The target, a RelE/StbE family mRNA interferase toxin from the Parcubacteria group: MKVFFHKHFRKRFAKLPSKIKDKFDIQLELFYKNLHDERLNNHELHGKYINHRSINVTGDIRAVYRKTDTVMGSVLFVDIGTHPELYS

The starting binder, a nanobody numbered sequentially along its chain: EVQLVESGGGLVQPGGSLRLSCAASGFTFMYYEYSWVRQAPGKGLEWIGRIGLAGYTKYNPSLKSLVTISRDNSKNTLYLQMNSLRAEDTATYYCARVGAATGVMDYWGQGTTVTVSS

Co-folded model of the target and the binder:
């Protein structure tokens, strides 16, 4: 499985504290090994993020991704932040 | 089997620059963090820095202005760019694979030697 990061995700990720970046890498490692791991809380989103899914980074911070149409078996992380940040 | 092979070492003049490479095989490169570590002759190990799965970097504060770590997941290769080299940077340079959850350096390369001398 290949993972890509949207420019918007990269901009928001770069501004996060290093502890949060570390926690994202832990979650991404789990995602690579088993995207059904319950520690991810991987679930569908609705509304603004129709056809997207989220995984937990911390209790407050989520990473939002979707499957890509162009590379089979690949995902694109599009956003990261708290619930207010993602839905503002 | 897991292999990490450093290259790009050699003799360089003071003030010079050098880029080291670490070629990975036998595992999925993009699933891991990586660190660079060095050991000067007769000295202990000195951590240089690391790069995470999403590409962010952390550096030893004493070396931060002199080094840049990068990774190319399409080539399964880790890089260390070093600038403004001094005699004290003479060392064997190692790359190491790191589990993101564990923080453990579980596999190391055999090292490449950099000598900074006029």
């Amino acid at each position: 499985m290949k993972v890509f990061f949207h420019k918007h995700f990269r901009k928001r990720f770069a501004k996060l504290p290093s502890k949060i970046k570390d926690k994202f890498d832990i979650q991404l490692e789990l995602f690579y090994k088993n995207l059904h791991d319950e520690r991810l809380n991987n679930h569908e989103l609705h509304g603004k993020y129709i056809n997207h899914r989220s995984i937990n980074v911390t209790g407050d911070i989520r990473a939002v991704y979707r499957k890509t149409d162009t590379v089979m078996g690949s995902v694109l992380f599009v956003d990261i932040g708290t619930h207010p940040e993602l839905y503002s | 089997e897991v292999q990490l092979v450093e290259s790009g070492g050699g003799l360089v003049q003071p003030g010079g620059s050098l880029r080291l490479s670490c070629a990975a095989s036998g595992f999925t490169f993009m699933y891991y963090e990586y660190s660079w570590v060095r050991q000067a002759p007769g000295k202990g190990l000195e951590w240089i820095g690391r790069i995470g799965l999403a590409g962010y970097t952390k550096y030893n504060p004493s070396l931060k202005s002199l080094v840049t770590i990068s990774r190319d997941n399409s080539k399964n290769t880790l890089y260390l760019q070093m600038n403004s080299l001094r005699a004290e940077d003479t060392a064997t340079y190692y790359c190491a694979r790191v589990g993101a959850a564990t923080g453990v350096m579980d596999y190391w390369g055999q090292g490449t030697t950099v000598t900074v001398s006029s």

The site centres on a helical stretch of the target, where acidic D22, D25 and E29 lie alongside F13, L28 and Y32. From the binder's CDR1, M30 and Y31 rest against target Y32. In CDR2, L53 lies across target D25, L28, E29 and Y32, A54 and Y56 reach target F13, and R50 and K58 form salt bridges with target D22. In CDR3, A100 meets target D25 and E29. All structures and outcomes here are predictions, with no measurements behind them.

With Y31I, the modelled complex seems far more loosely bound. Binder Y31 lies against target Y32, and with isoleucine there is no reliable binding pose. A shorter, β-branched side chain may be unable to make that contact.

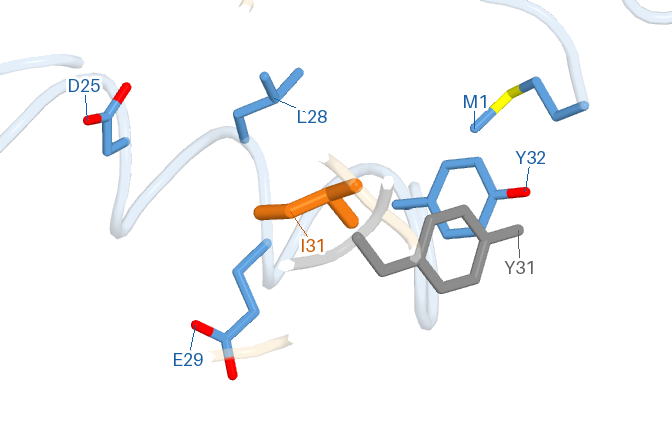
Y31I, with the old side chain gray, the new one orange, and target residues including E29 and Y32 blue. Throughout, dashed lines are the polar contacts of just the one model drawn; some don't hold up in repeat predictions, and the text doesn't count them.

Following Y31V/Y56F, the complex shows greatly impaired predicted binding and cannot be placed with confidence. Valine removes the ring facing target Y32, while phenylalanine removes the hydroxyl from binder Y56, a hydrogen-bond partner of target D22. Either loss could matter.

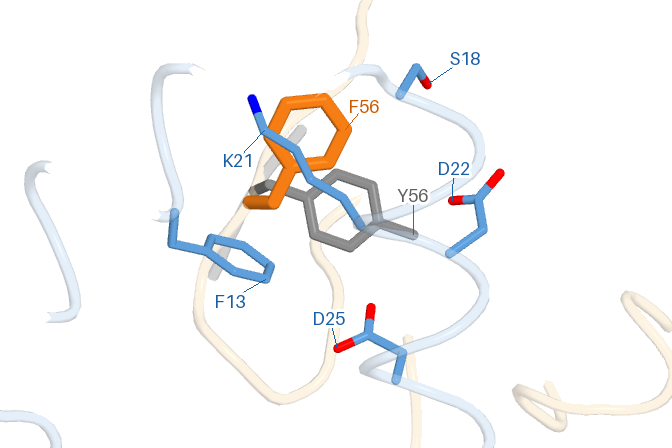
Y56F beside target F13, K21, D22 and D25.

The expectation is that R50S/L53K weakens binding. Serine gives up a salt bridge to target D22, and lysine puts a charge where leucine touched target L28 and Y32. The nearby acids apparently do not compensate, though the pose is too uncertain to show why.

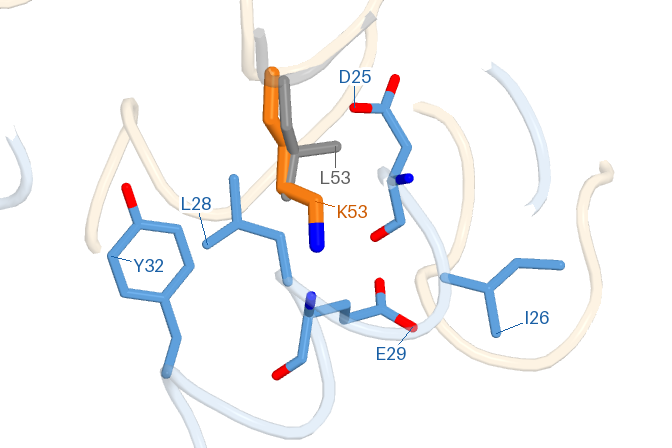
L53K overlaid on the earlier pose, near target D25, L28, E29 and Y32.

Computed for L53F: much weaker binding to the target. Leucine covers target D25, L28, E29 and Y32, whereas the phenylalanine variant has no dependable pose. The rigid ring may be hard to accommodate among these particular binder neighbours.

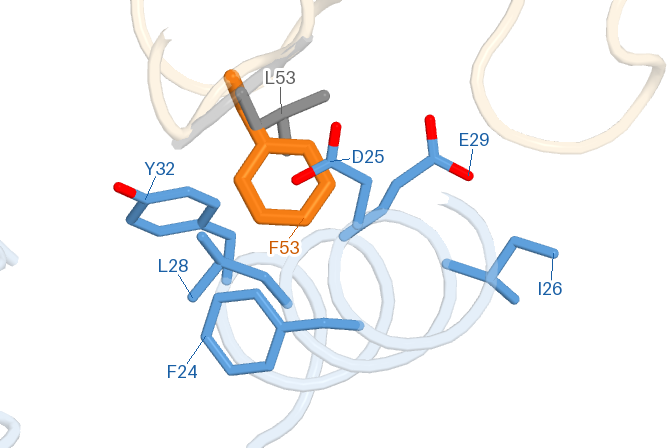
L53F overlaid on the earlier pose, with target D25, L28, E29 and Y32.

With M30K/A101L, the predicted complex seems much looser. Binder M30 had leaned on target Y32, while A101 only grazed target I26 and E29. The new arrangement is uncertain, and the two edits cannot be judged separately.

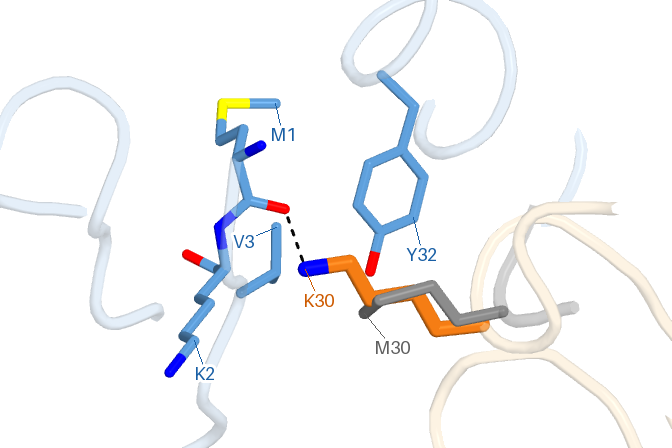
M30K near target M1, K2, V3 and Y32.

Following V98T, the complex shows improved predicted binding. Neither valine nor threonine at this CDR3 position keeps contact with the target. Elsewhere, binder A54 gains a backbone hydrogen bond to target R10, and binder A100 settles against target I26, suggesting an indirect effect through loop shape. V98T is carried forward as the running best.

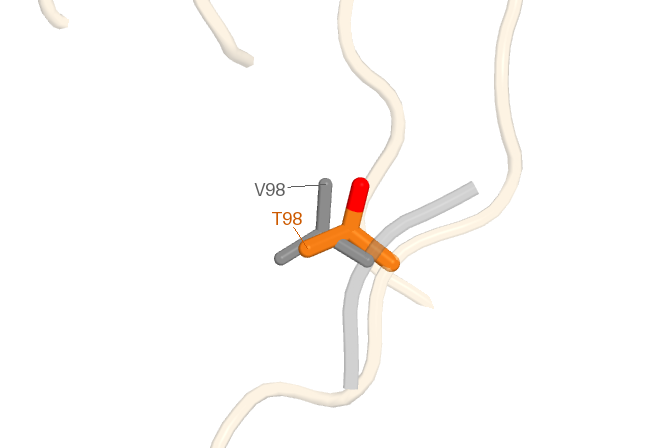
V98T, with no target residue near enough to draw.

L53R/A101L is expected to weaken binding greatly, and no trustworthy pose emerges. Arginine replaces a hydrophobic contact with target L28 and Y32 by a charged group. The second edit alters binder A101, which in the running best touches target I26 and hydrogen-bonds through its backbone to target E29.

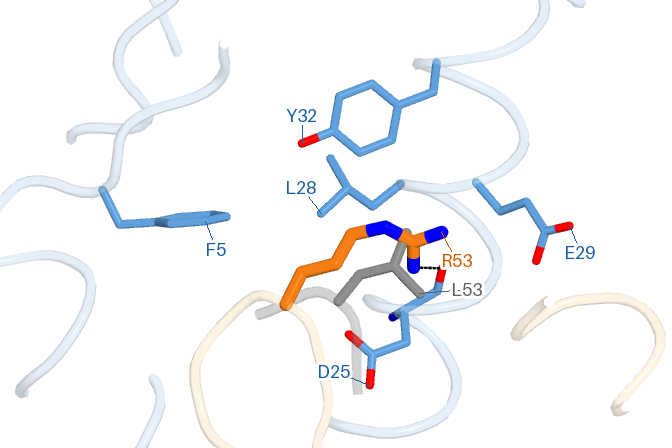
L53R among target F5, D25, L28, E29 and Y32.

Computed for Y31I/A100G: far weaker binding, with an unresolved pose. Binder Y31 had both touched target Y32 and hydrogen-bonded to the backbone of target M1. Glycine removes a methyl group beside target D25, I26 and E29, but Y31I was damaging alone and may suffice to explain this result.

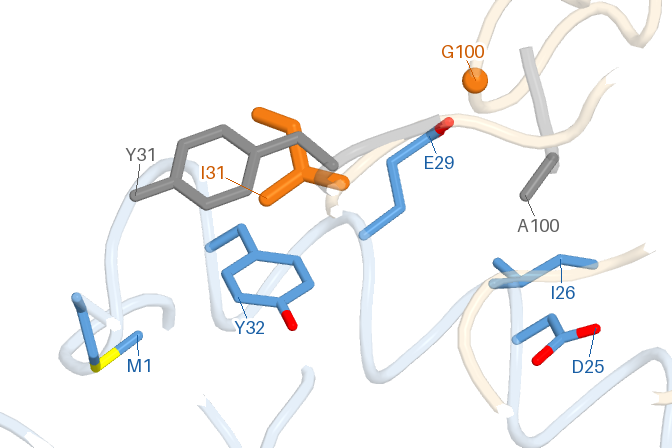
Y31I/A100G overlaid on the earlier pose, with target M1, I26, E29 and Y32.

With M30A, the modelled complex seems about as tightly bound. Methionine lay against target K2, V3 and Y32, while alanine only brushes Y32, and binder A101 loses its backbone bond to target E29. The methionine's contacts therefore appear dispensable. The running best keeps M30.

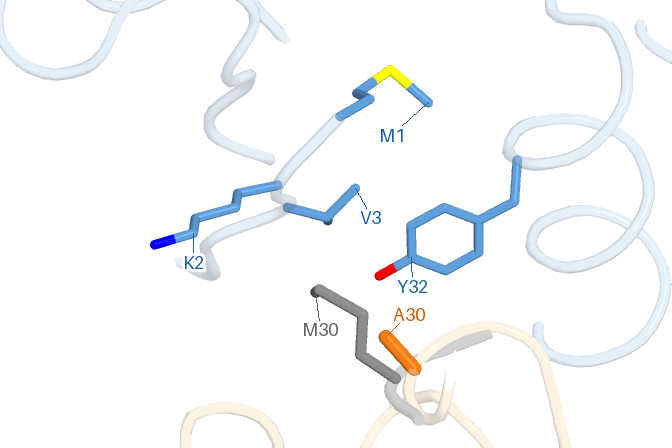
M30A beside target K2, V3 and Y32.

Following Y31R/L53F, predicted binding improves. Binder R31 stays against target Y32 and hydrogen-bonds to its backbone instead of that of target M1. Binder F53 covers the same four residues as leucine, without the backbone bond to target D25. Binder E33 now presses on target D25, R50 loses its salt bridge to target D22, and A54 loses its contact with target F24 and its bond to D25.

L53F alone was harmful in the starting design, so context matters: R31, T98 or both may let the ring settle differently. Both new edits join V98T in the running best.

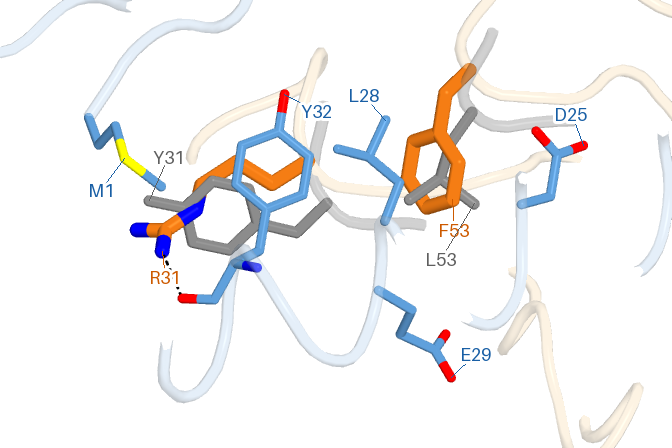
Y31R/L53F with target M1, D25, L28, E29 and Y32.

The prediction is that M30Q/A100Y sharply weakens binding, leaving no well-defined pose. Binder M30 had touched target K2 and V3, and A100 sat against target D25 and E29, bonding to the latter through its backbone. Since position 30 tolerated alanine, crowding by the tyrosine is a plausible cause, though not an isolated one.

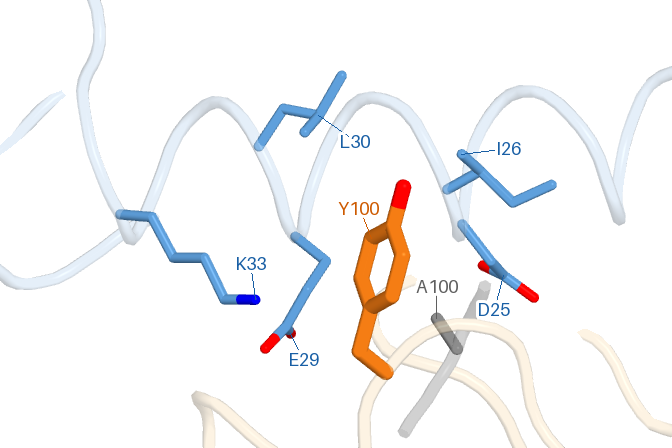
A100Y near target D25, I26, E29 and K33.

Computed for F53N/A54I: weaker binding to the target. Asparagine touches target L28 and hydrogen-bonds to target Y32, but gives up the ring's coverage of D25 and E29. Isoleucine adds target F9 to alanine's contacts with F5 and F13. Binder R50 regains its salt bridge, while Y56 leaves target S18. The gains may not repay the loss of a broad surface at position 53.

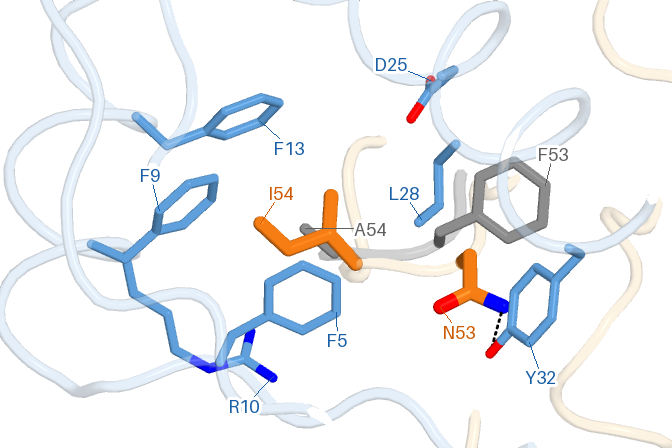
F53N/A54I among target F5, F9, F13, L28 and Y32.

With E33Y/F53L, the computed complex seems far more loosely bound, and its geometry is uncertain. Binder E33 sits near the like charge of target D25, so replacing it might look helpful, but tyrosine adds considerable bulk. Leucine also withdraws the ring from target L28 and Y32, so the cause stays open.

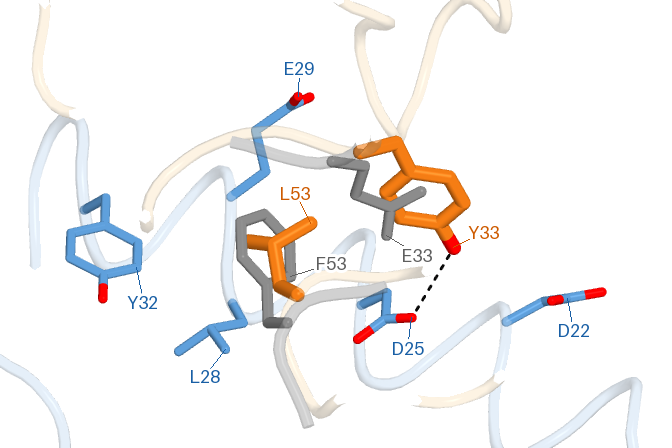
E33Y/F53L with target D22, D25, L28 and Y32.

Following G52K/K58D, the complex shows severely impaired predicted binding and no credible pose. Binder G52 only skims target D25 and may leave no room for lysine. Aspartate at binder position 58 replaces the salt bridge to target D22 with a likely repulsion.

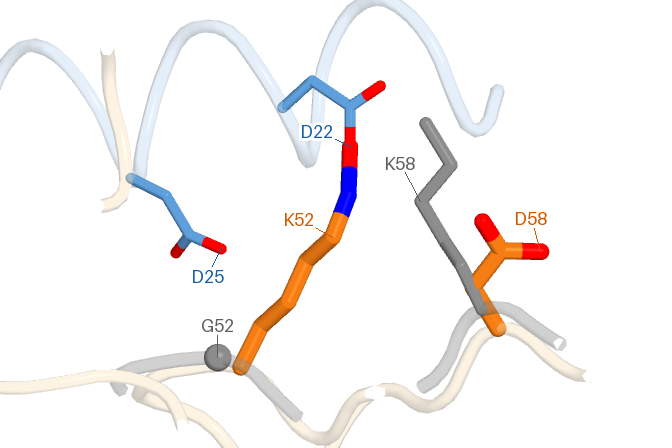
G52K/K58D beside target D22 and D25.

A54L/A101L is expected to leave binding roughly unchanged. Binder L54 extends alanine's contacts to target F9 and F24 but loses the backbone bond to target R10, and binder Y56 parts from target F13. These changes may cancel. Binder L101 keeps alanine's interactions with target I26 and E29. Neither edit is carried forward.

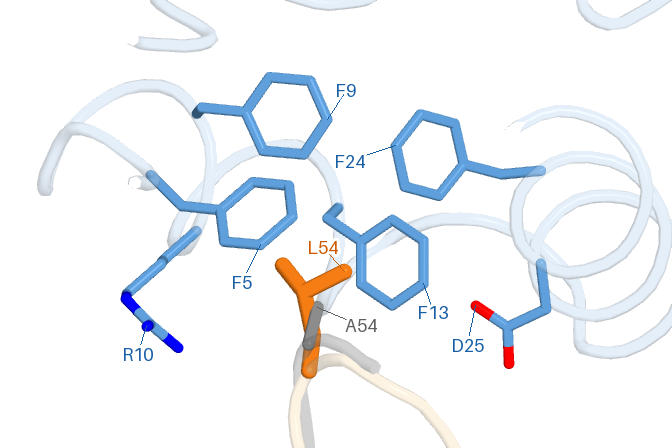
A54L among target F5, F9, R10, F13 and F24.

Computed for A54W/K58H: much weaker binding, without a reliable pose. Tryptophan may overfill the space by target F5 and F13 that accepted leucine. Histidine, shorter than lysine and mostly neutral, is also unlikely to preserve the salt bridge to target D22.

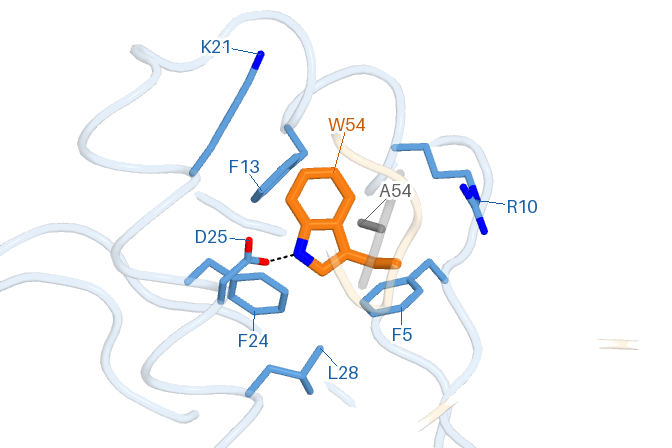
A54W near target F5, R10, F13 and F24.

With F53Y/G99L, the modelled complex seems more tightly bound. Binder Y53 covers target D25, L28, E29 and Y32 as phenylalanine did, and L99, like glycine, makes only glancing contact with target E29. The contacts do not explain the gain, and neither edit can claim it alone. Both enter the running best.

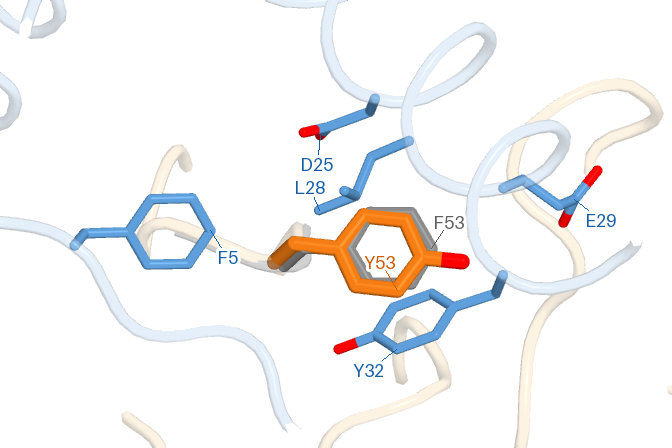
F53Y with target F5, D25, L28, E29 and Y32.

The overall best is Y31R/L53Y/V98T/G99L, with a confidently modelled interface and predicted binding far better than the start: EVQLVESGGGLVQPGGSLRLSCAASGFTFMRYEYSWVRQAPGKGLEWIGRIGYAGYTKYNPSLKSLVTISRDNSKNTLYLQMNSLRAEDTATYYCARTLAATGVMDYWGQGTTVTVSS

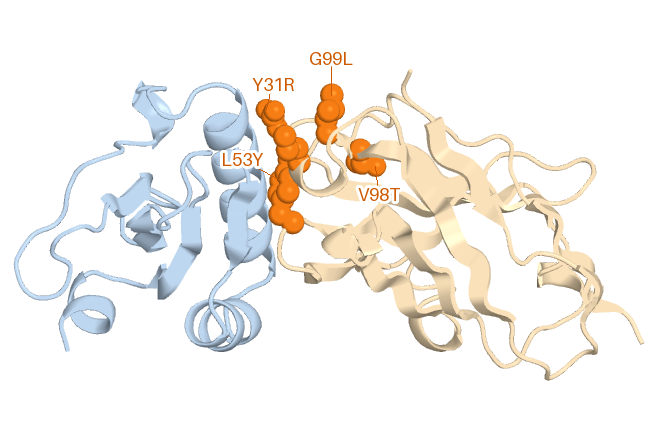
The final complex, with the target pale blue, the binder pale orange, and side chains that differ from the start as orange spheres.

For this target, the predictions favor a broad side chain at binder position 53 across target D25, L28, E29 and Y32. The best combination has tyrosine there, with R31 reaching the backbone of target Y32, and T98 and L99 in CDR3 despite their minimal contact. Binder position 54 suits alanine, and can accept leucine, against target F5 and F13. Binder Y56 supplies a ring against target F13, S18 and K21, and K58 a positive charge for target D22. The backbones of binder A100 and A101 hold target E29, with room for leucine at 101.

The predictions disfavor β-branched residues at binder position 31. On the less direct evidence of paired edits, they also argue against positive or small polar side chains at 53, large ones at 33, 52 or 100, tryptophan at 54, and replacing K58. The aromatic ring at 53 is favored only in the company of the other retained edits, so it should be judged together with its neighbours.